The target is PhaE, a subunit of poly(3-hydroxyalkanoate) polymerase from Rhodospirillales, and the sequence used may cover only one domain. The site is helical and combines exposed hydrophobic side chains with several acidic ones. The binder is a 122-residue nanobody (VHH), numbered sequentially along its chain rather than by an antibody scheme. All structures and binding effects described here are computed predictions, not experimental observations.

Target sequence: MADVTLDVWQFVRLMVGMEETLSSHGGGRGSALKTLYDKWEDVWVDLDAKLVDLGKSDMDAFANLMMEQEVVLEDVSAGERALMVQELEKVLRQIKARLAKTDDPGDVEDLSFERDELTLVIRSLSKQKG

Starting nanobody: QVQLQESGGGLVQAGGSLRLSCAAAGRTFIIYLMGWFRQAPGKEREFVGTMIFGKARIYYADSVKGRFIISRDNAKNTVYLQMNSLKPEDTAVYYCAAVVYDPRDGKVEPYWGQGTQVTVSS

Predicted starting complex, target first:
Amino acid sequence: MADVTLDVWQFVRLMVGMEETLSSHGGGRGSALKTLYDKWEDVWVDLDAKLVDLGKSDMDAFANLMMEQEVVLEDVSAGERALMVQELEKVLRQIKARLAKTDDPGDVEDLSFERDELTLVIRSLSKQKG
Amino acid sequence: QVQLQESGGGLVQAGGSLRLSCAAAGRTFIIYLMGWFRQAPGKEREFVGTMIFGKARIYYADSVKGRFIISRDNAKNTVYLQMNSLKPEDTAVYYCAAVVYDPRDGKVEPYWGQGTQVTVSS
Repeated sequence: MADVTLDVWQFVRLMVGMEETLSSHGGGRGSALKTLYDKWEDVWVDLDAKLVDLGKSDMDAFANLMMEQEVVLEDVSAGERALMVQELEKVLRQIKARLAKTDDPGDVEDLSFERDELTLVIRSLSKQKG
Repeated sequence: QVQLQESGGGLVQAGGSLRLSCAAAGRTFIIYLMGWFRQAPGKEREFVGTMIFGKARIYYADSVKGRFIISRDNAKNTVYLQMNSLKPEDTAVYYCAAVVYDPRDGKVEPYWGQGTQVTVSS
């Protein structure tokens, strides 16, 4: 068991990814993935409520929170990290598919950066021991 | 630089419907928020509705809840505002806004469109 620290972008990609998988009847991982999602649902709801409030009234403060906020996920097991990796690998495959279809130089640069960032976080999660 | 382009404004009769579009162009890496605000003559700009983190989190002002629907086309970085059961008090310039992460410099910044006029006649 170890703590995992994500920035807001990584956390959002993870949580949205799990939501998509759960809504599509995610095969044999449904109950274990749902349990993992529920473990962090309170953190997700609290972050979302904060961002909703700022998004209505103070978009500069919204932007600053997104830049500065870290999400610390406590007591993450090796099995839980494996599920996180599986979900992030799904996001990475989507980015690679978009990268393969675009000729726009700006898209290529942006998608290549996202691909590289996800690859690093997936490698980090895959190397940790619980 | 991100550029937001609103379209779809115009004149419509009370009770009618109209759909606004906001397309994000330029270096639009990660869009954390896209939303709609409006400003009537002589009044302060007010919140209409916002989509945070894509389709999963959509919020509306009480005055438009049940009548306005925000949706997104992920393939085009475009957000829509479907306005139904329009009332004369919905008359305003409607602005699109977005908060965008740029991974090249690590900054998250807000951007605003130039606005599109919606006029609801009684």

The starting design serves as the first lead, and each variant is built on and compared with the current lead.

## Variant 1: Y32->S and A97->L

Applied to this binder, Y32->S with A97->L is predicted to be detrimental to binding. In the lead, Y32 of CDR1 rests on target W9, F62 and M66, and A97 of CDR3 lies against target M59. Neither replacement holds a stable contact. The nanobody shifts, and its R57 and Y59 lose their polar bonds to target D48. Removing a ring from a hydrophobic patch is a plausible cause, but the two substitutions cannot be separated.

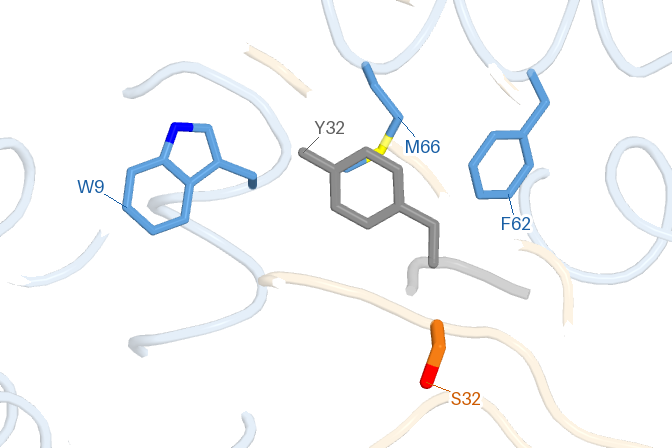
Y32->S is shown with the old side chain in gray, the new one in orange and target residues W9, F62 and M66 in blue. Dashes in these pictures mark polar contacts in a single prediction; the description keeps to bonds found in a majority of the models.

## Variant 2: L33->Y and V99->Y

The L33->Y, V99->Y variant is thought to leave the binder far less able to bind. In the lead, L33 (CDR1) touches target F62, and V99 (CDR3) sits against target M59, F62 and A63. The variant cannot be placed reliably on the target. Two tyrosines may crowd this shared nonpolar surface, although either could be responsible.

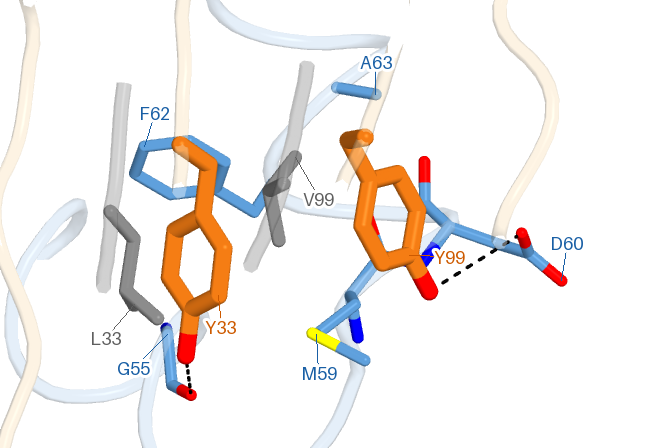
L33->Y and V99->Y are shown with target G55, M59, D60, F62 and A63.

## Variant 3: L33->N

Here L33->N lowers predicted binding, and no dependable binding geometry emerges. Asparagine is close to leucine in size but polar, so the result suggests that the position facing target F62 needs a hydrophobic side chain.

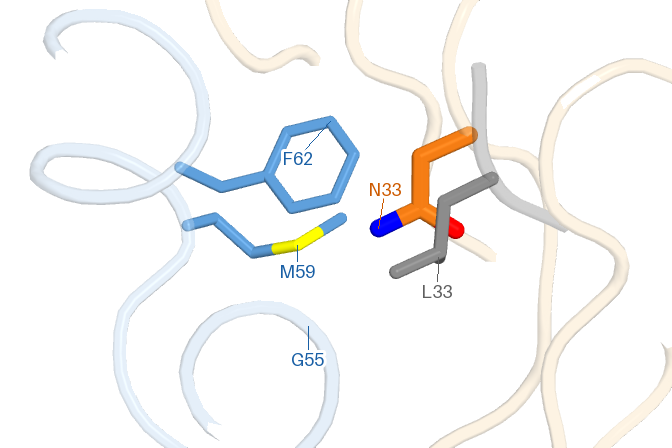
L33->N is shown with target G55, M59 and F62.

## Variant 4: F53->G and P110->F

With F53->G and P110->F, the binder is expected to rank far below the current lead. F53 (CDR2) normally nestles among target V12, W44, L51 and M66, while P110 (CDR3) meets target M59. The variant's placement is uncertain. Glycine would vacate a hydrophobic pocket and phenylalanine would add bulk beside M59, and either change could account for the loss.

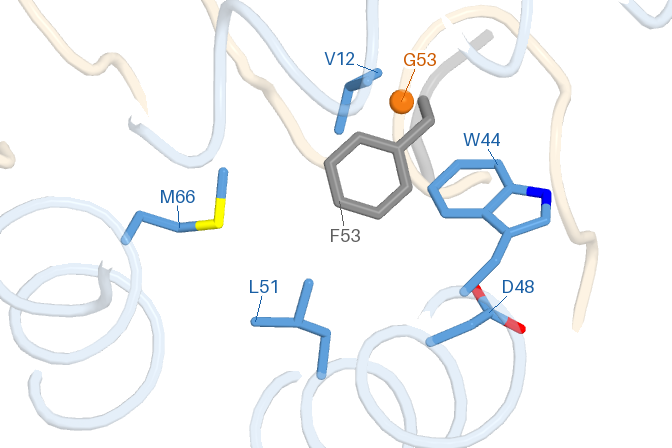
F53->G is shown laid onto the lead's pose, with target V12, W44, D48, L51 and M66.

## Variant 5: Y32->F and G106->I

Against the target, the Y32->F, G106->I variant is modelled to perform on par with the current lead. F32 keeps the tyrosine's contacts with target W9, F62 and M66, which suggests that the hydroxyl is dispensable. In CDR3, I106 packs against target M67, which glycine only grazes, but the pair brings no net gain and is not retained.

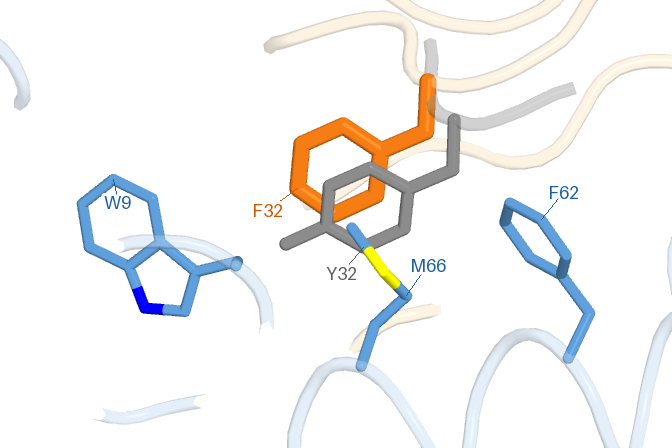
Y32->F is shown with target W9, F62 and M66.

## Variant 6: P103->Y

P103->Y is predicted to be beneficial for binding. The CDR3 proline touches only target F113. Tyrosine keeps that contact, extends over target E109 and D110, and hydrogen bonds to their backbone and to the D110 side chain. Binder R104 gains a salt bridge with E109, while binder R27 loses its bridges to E109 and D110. A ring tipped with a hydroxyl appears well suited to this mixed aromatic and acidic surface. The variant becomes the current lead.

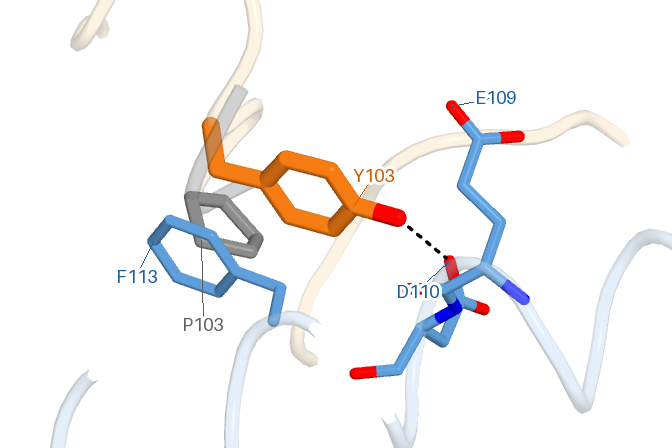
P103->Y is shown with target E109, D110 and F113.

## Variant 7: T28->G and P110->A

The T28->G, P110->A variant is thought to leave the binder much better able to bind. In CDR1, G28 gives up the threonine's contact with target E109 but keeps the backbone hydrogen bond to target D110. A110 stays on target M59 and no longer touches target D60. Elsewhere, binder F53 gains target W9 and F62 and binder R27 reaches target G106, although a few contacts lapse, including the bond from binder Y59 to target D48. The smaller residues may let the loops settle more favorably, but neither can be credited alone. Both are carried forward.

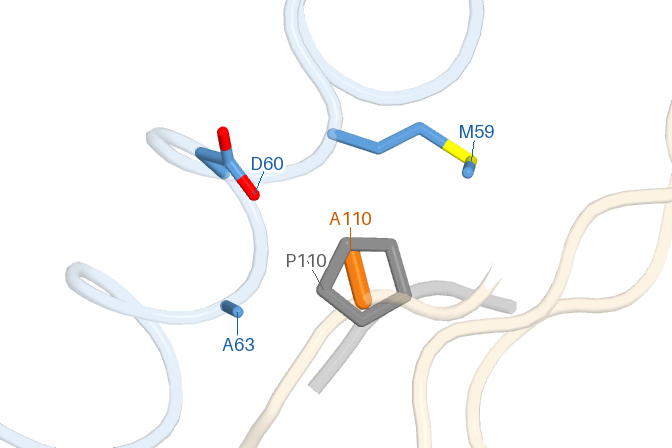
P110->A is shown with target M59, D60 and A63.

## Variant 8: R104->N

Here R104->N keeps predicted binding steady. The CDR3 arginine forms a salt bridge with target E109, whereas asparagine finds no lasting partner. The bridge evidently adds little, perhaps because water competes for both charges. The lead keeps R104.

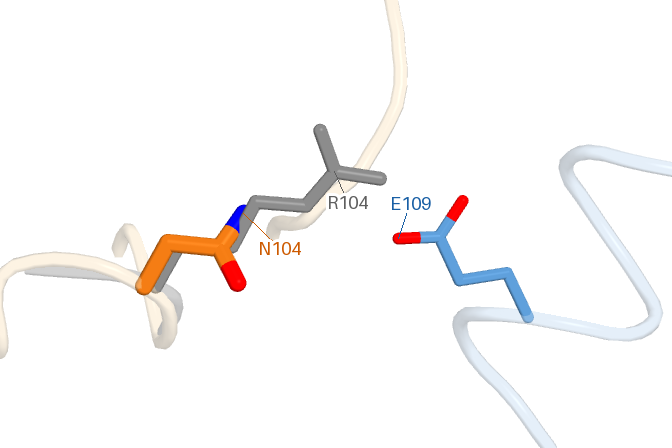
R104->N is shown with target E109.

## Variant 9: Y32->A

With Y32->A, the modelled binder ranks far below the current lead. Alanine still touches target W9 and M66, so the identity of the partners does not explain the drop. A methyl group covers much less of them than a ring does, which probably leaves the patch underfilled. New contacts from binder Y101 to W9 and from binder V108 to M66 do not compensate.

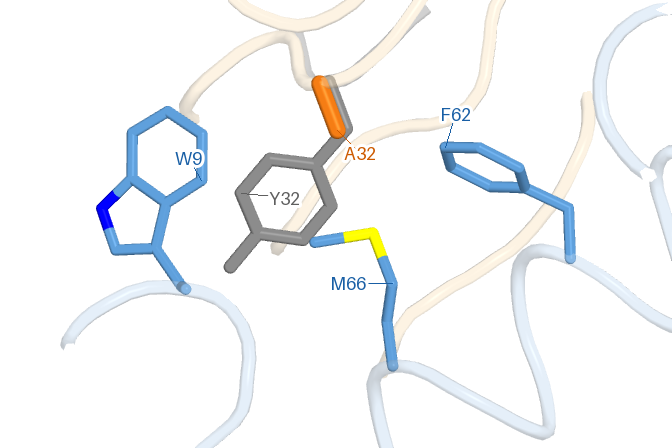
Y32->A is shown with target W9, F62 and M66.

## Variant 10: Y103->P

Against the target, the Y103->P reversion is predicted to perform worse than the current lead. Proline retains target F113 but loses the packing and hydrogen bonds at target D110, and binder F53 slips off target F62. This mirrors variant 6 and supports a contribution from the tyrosine itself.

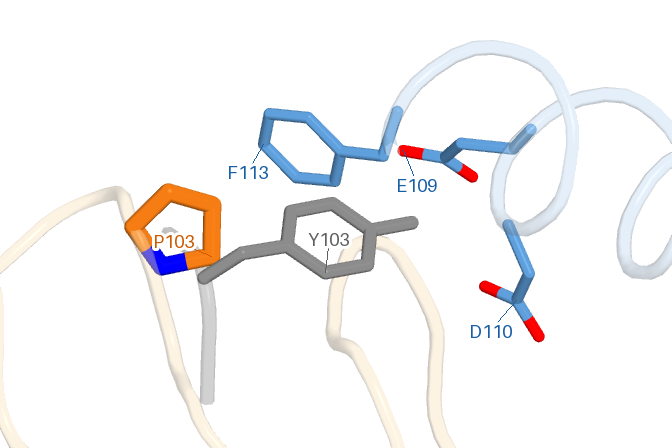
Y103->P is shown with target E109, D110 and F113.

## Variant 11: Y111->M

Applied to this binder, Y111->M is predicted to be neutral. Both side chains at this CDR3 position only brush target M59, so little is at stake. Neighboring binder A110 picks up target D60 without evident benefit, and the lead is unchanged.

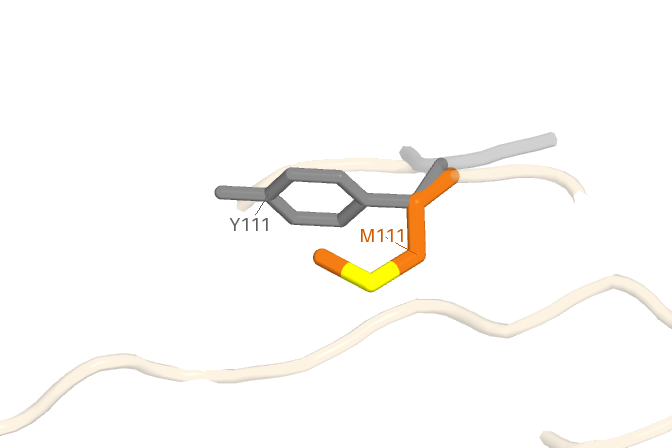
Y111->M is shown with no target residue close enough to be drawn.

## Variant 12: L33->F and F53->Y

The L33->F, F53->Y variant is thought to bind about as well as the current lead. F33 keeps the leucine's contacts with target G55 and F62 and adds target M59. Y53 stays on target V12 and L51, gains W44 and a hydrogen bond to D48, and leaves W9, F62 and M66. Gains and losses may cancel. The pair shows that a ring can be accommodated at position 33, but neither substitution is kept.

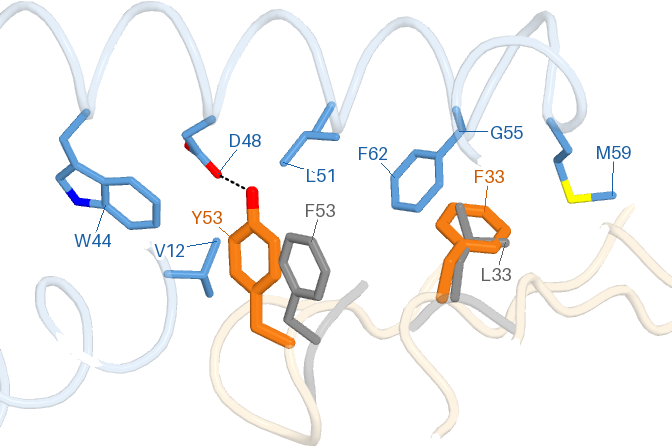
L33->F and F53->Y are shown with target V12, W44, D48, L51, G55, M59 and F62.

## Variant 13: G28->R

Here G28->R lowers computed binding. Arginine lies against target E109 and forms a salt bridge with it, but the backbone hydrogen bond to target D110 disappears. Binder R104 loses its own bridge to E109, and binder F53 loses target F62. The long side chain may displace CDR1 while merely taking over an existing charge partner.

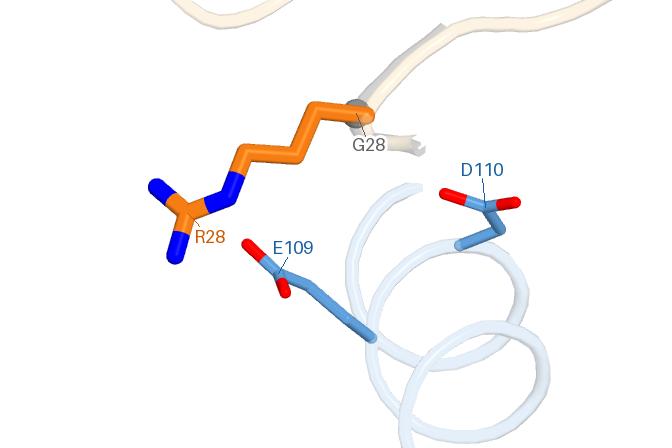
G28->R is shown with target E109 and D110.

## Variant 14: Y32->I and A110->V

With Y32->I and A110->V, the binder is expected to rank well below the current lead. I32 touches target W9, M66 and now F62, and V110 adds target D60 to M59. However, binder L33, I52 and F53 lose target G55, F62 and V12, respectively. The branched side chains may disturb the surrounding packing, though their separate effects are unknown.

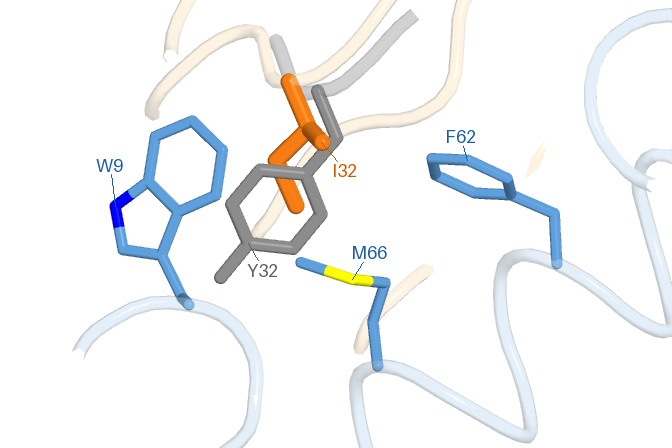
Y32->I is shown with target W9, F62 and M66.

## Variant 15: I30->R

Against the target, the I30->R variant is modelled to outperform the current lead. The CDR1 isoleucine lies on target F113 and E114. Arginine instead packs against target W9 and forms salt bridges with target E114 and E117, which appear to outweigh its proximity to the positive target R13. Binder Y101 trades its contact with F113 for a hydrogen bond to E117, and binder Y103 moves its hydrogen bond from target D110 to E114. The substitution is carried forward.

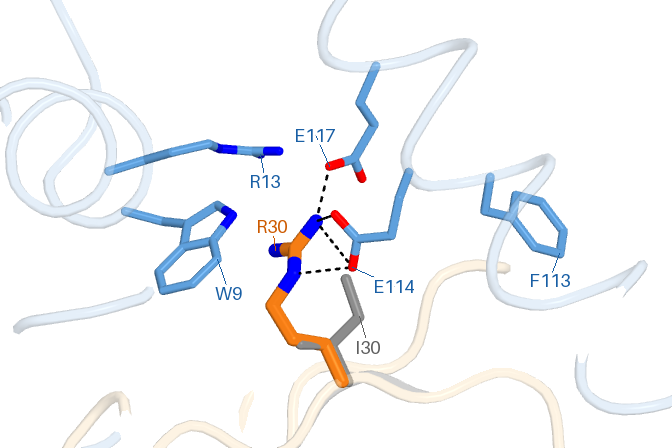
I30->R is shown with target W9, R13, F113, E114 and E117.

## Variant 16: Y111->E

Y111->E is predicted to be neutral for binding. Glutamate, like tyrosine, makes only marginal contact with target M59, and the loss of the bond between binder Y101 and target E117 has no clear cost. The lead keeps Y111.

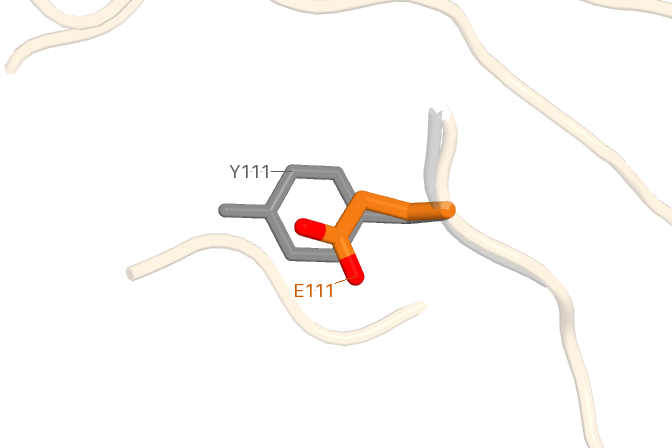
Y111->E is shown with no target residue close enough to be drawn.

## Final design

The best design is variant 15, which carries T28->G, I30->R, P103->Y and P110->A. It is predicted to bind far better than the starting nanobody, and its interface is modelled with confidence.

Final nanobody: QVQLQESGGGLVQAGGSLRLSCAAAGRGFRIYLMGWFRQAPGKEREFVGTMIFGKARIYYADSVKGRFIISRDNAKNTVYLQMNSLKPEDTAVYYCAAVVYDYRDGKVEAYWGQGTQVTVSS

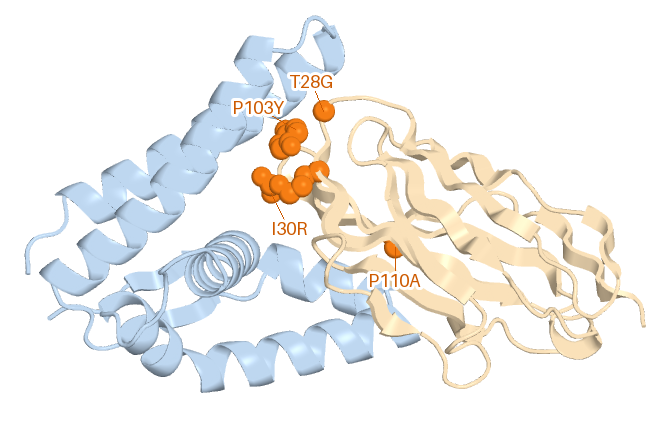
The final complex is shown with the target in pale blue, the binder in pale orange and the side chains that differ from the start as orange spheres.

## What the target favors

The predictions favor close hydrophobic coverage of target W9, V12, L51, M59, F62 and M66. Binder position 32 appears to need an aromatic ring, and position 33 a nonpolar side chain. F53 and V99 fill out this core, although each is changed only alongside another substitution. Framework F37, F47 and W112 border it at target K56 and M59, and binder R57 pairs with target D48, but these positions are untested.

On the acidic stretch from target D110 to E117, the predictions favor tyrosine at binder position 103 and arginine at position 30. Charge pairing depends on placement, since a bridge to target E109 is dispensable from position 104 and accompanies weaker predicted binding from position 28. Glycine at 28 and alanine at 110 are favored as a pair, while position 111 tolerates varied chemistry.

The changes to avoid are loss of the ring at 32, asparagine at 33, arginine at 28 and proline at 103. Glycine at 53, tyrosine at 33 or 99, leucine at 97 and bulkier residues at 110 are also suspect, though each fares poorly only as part of a pair.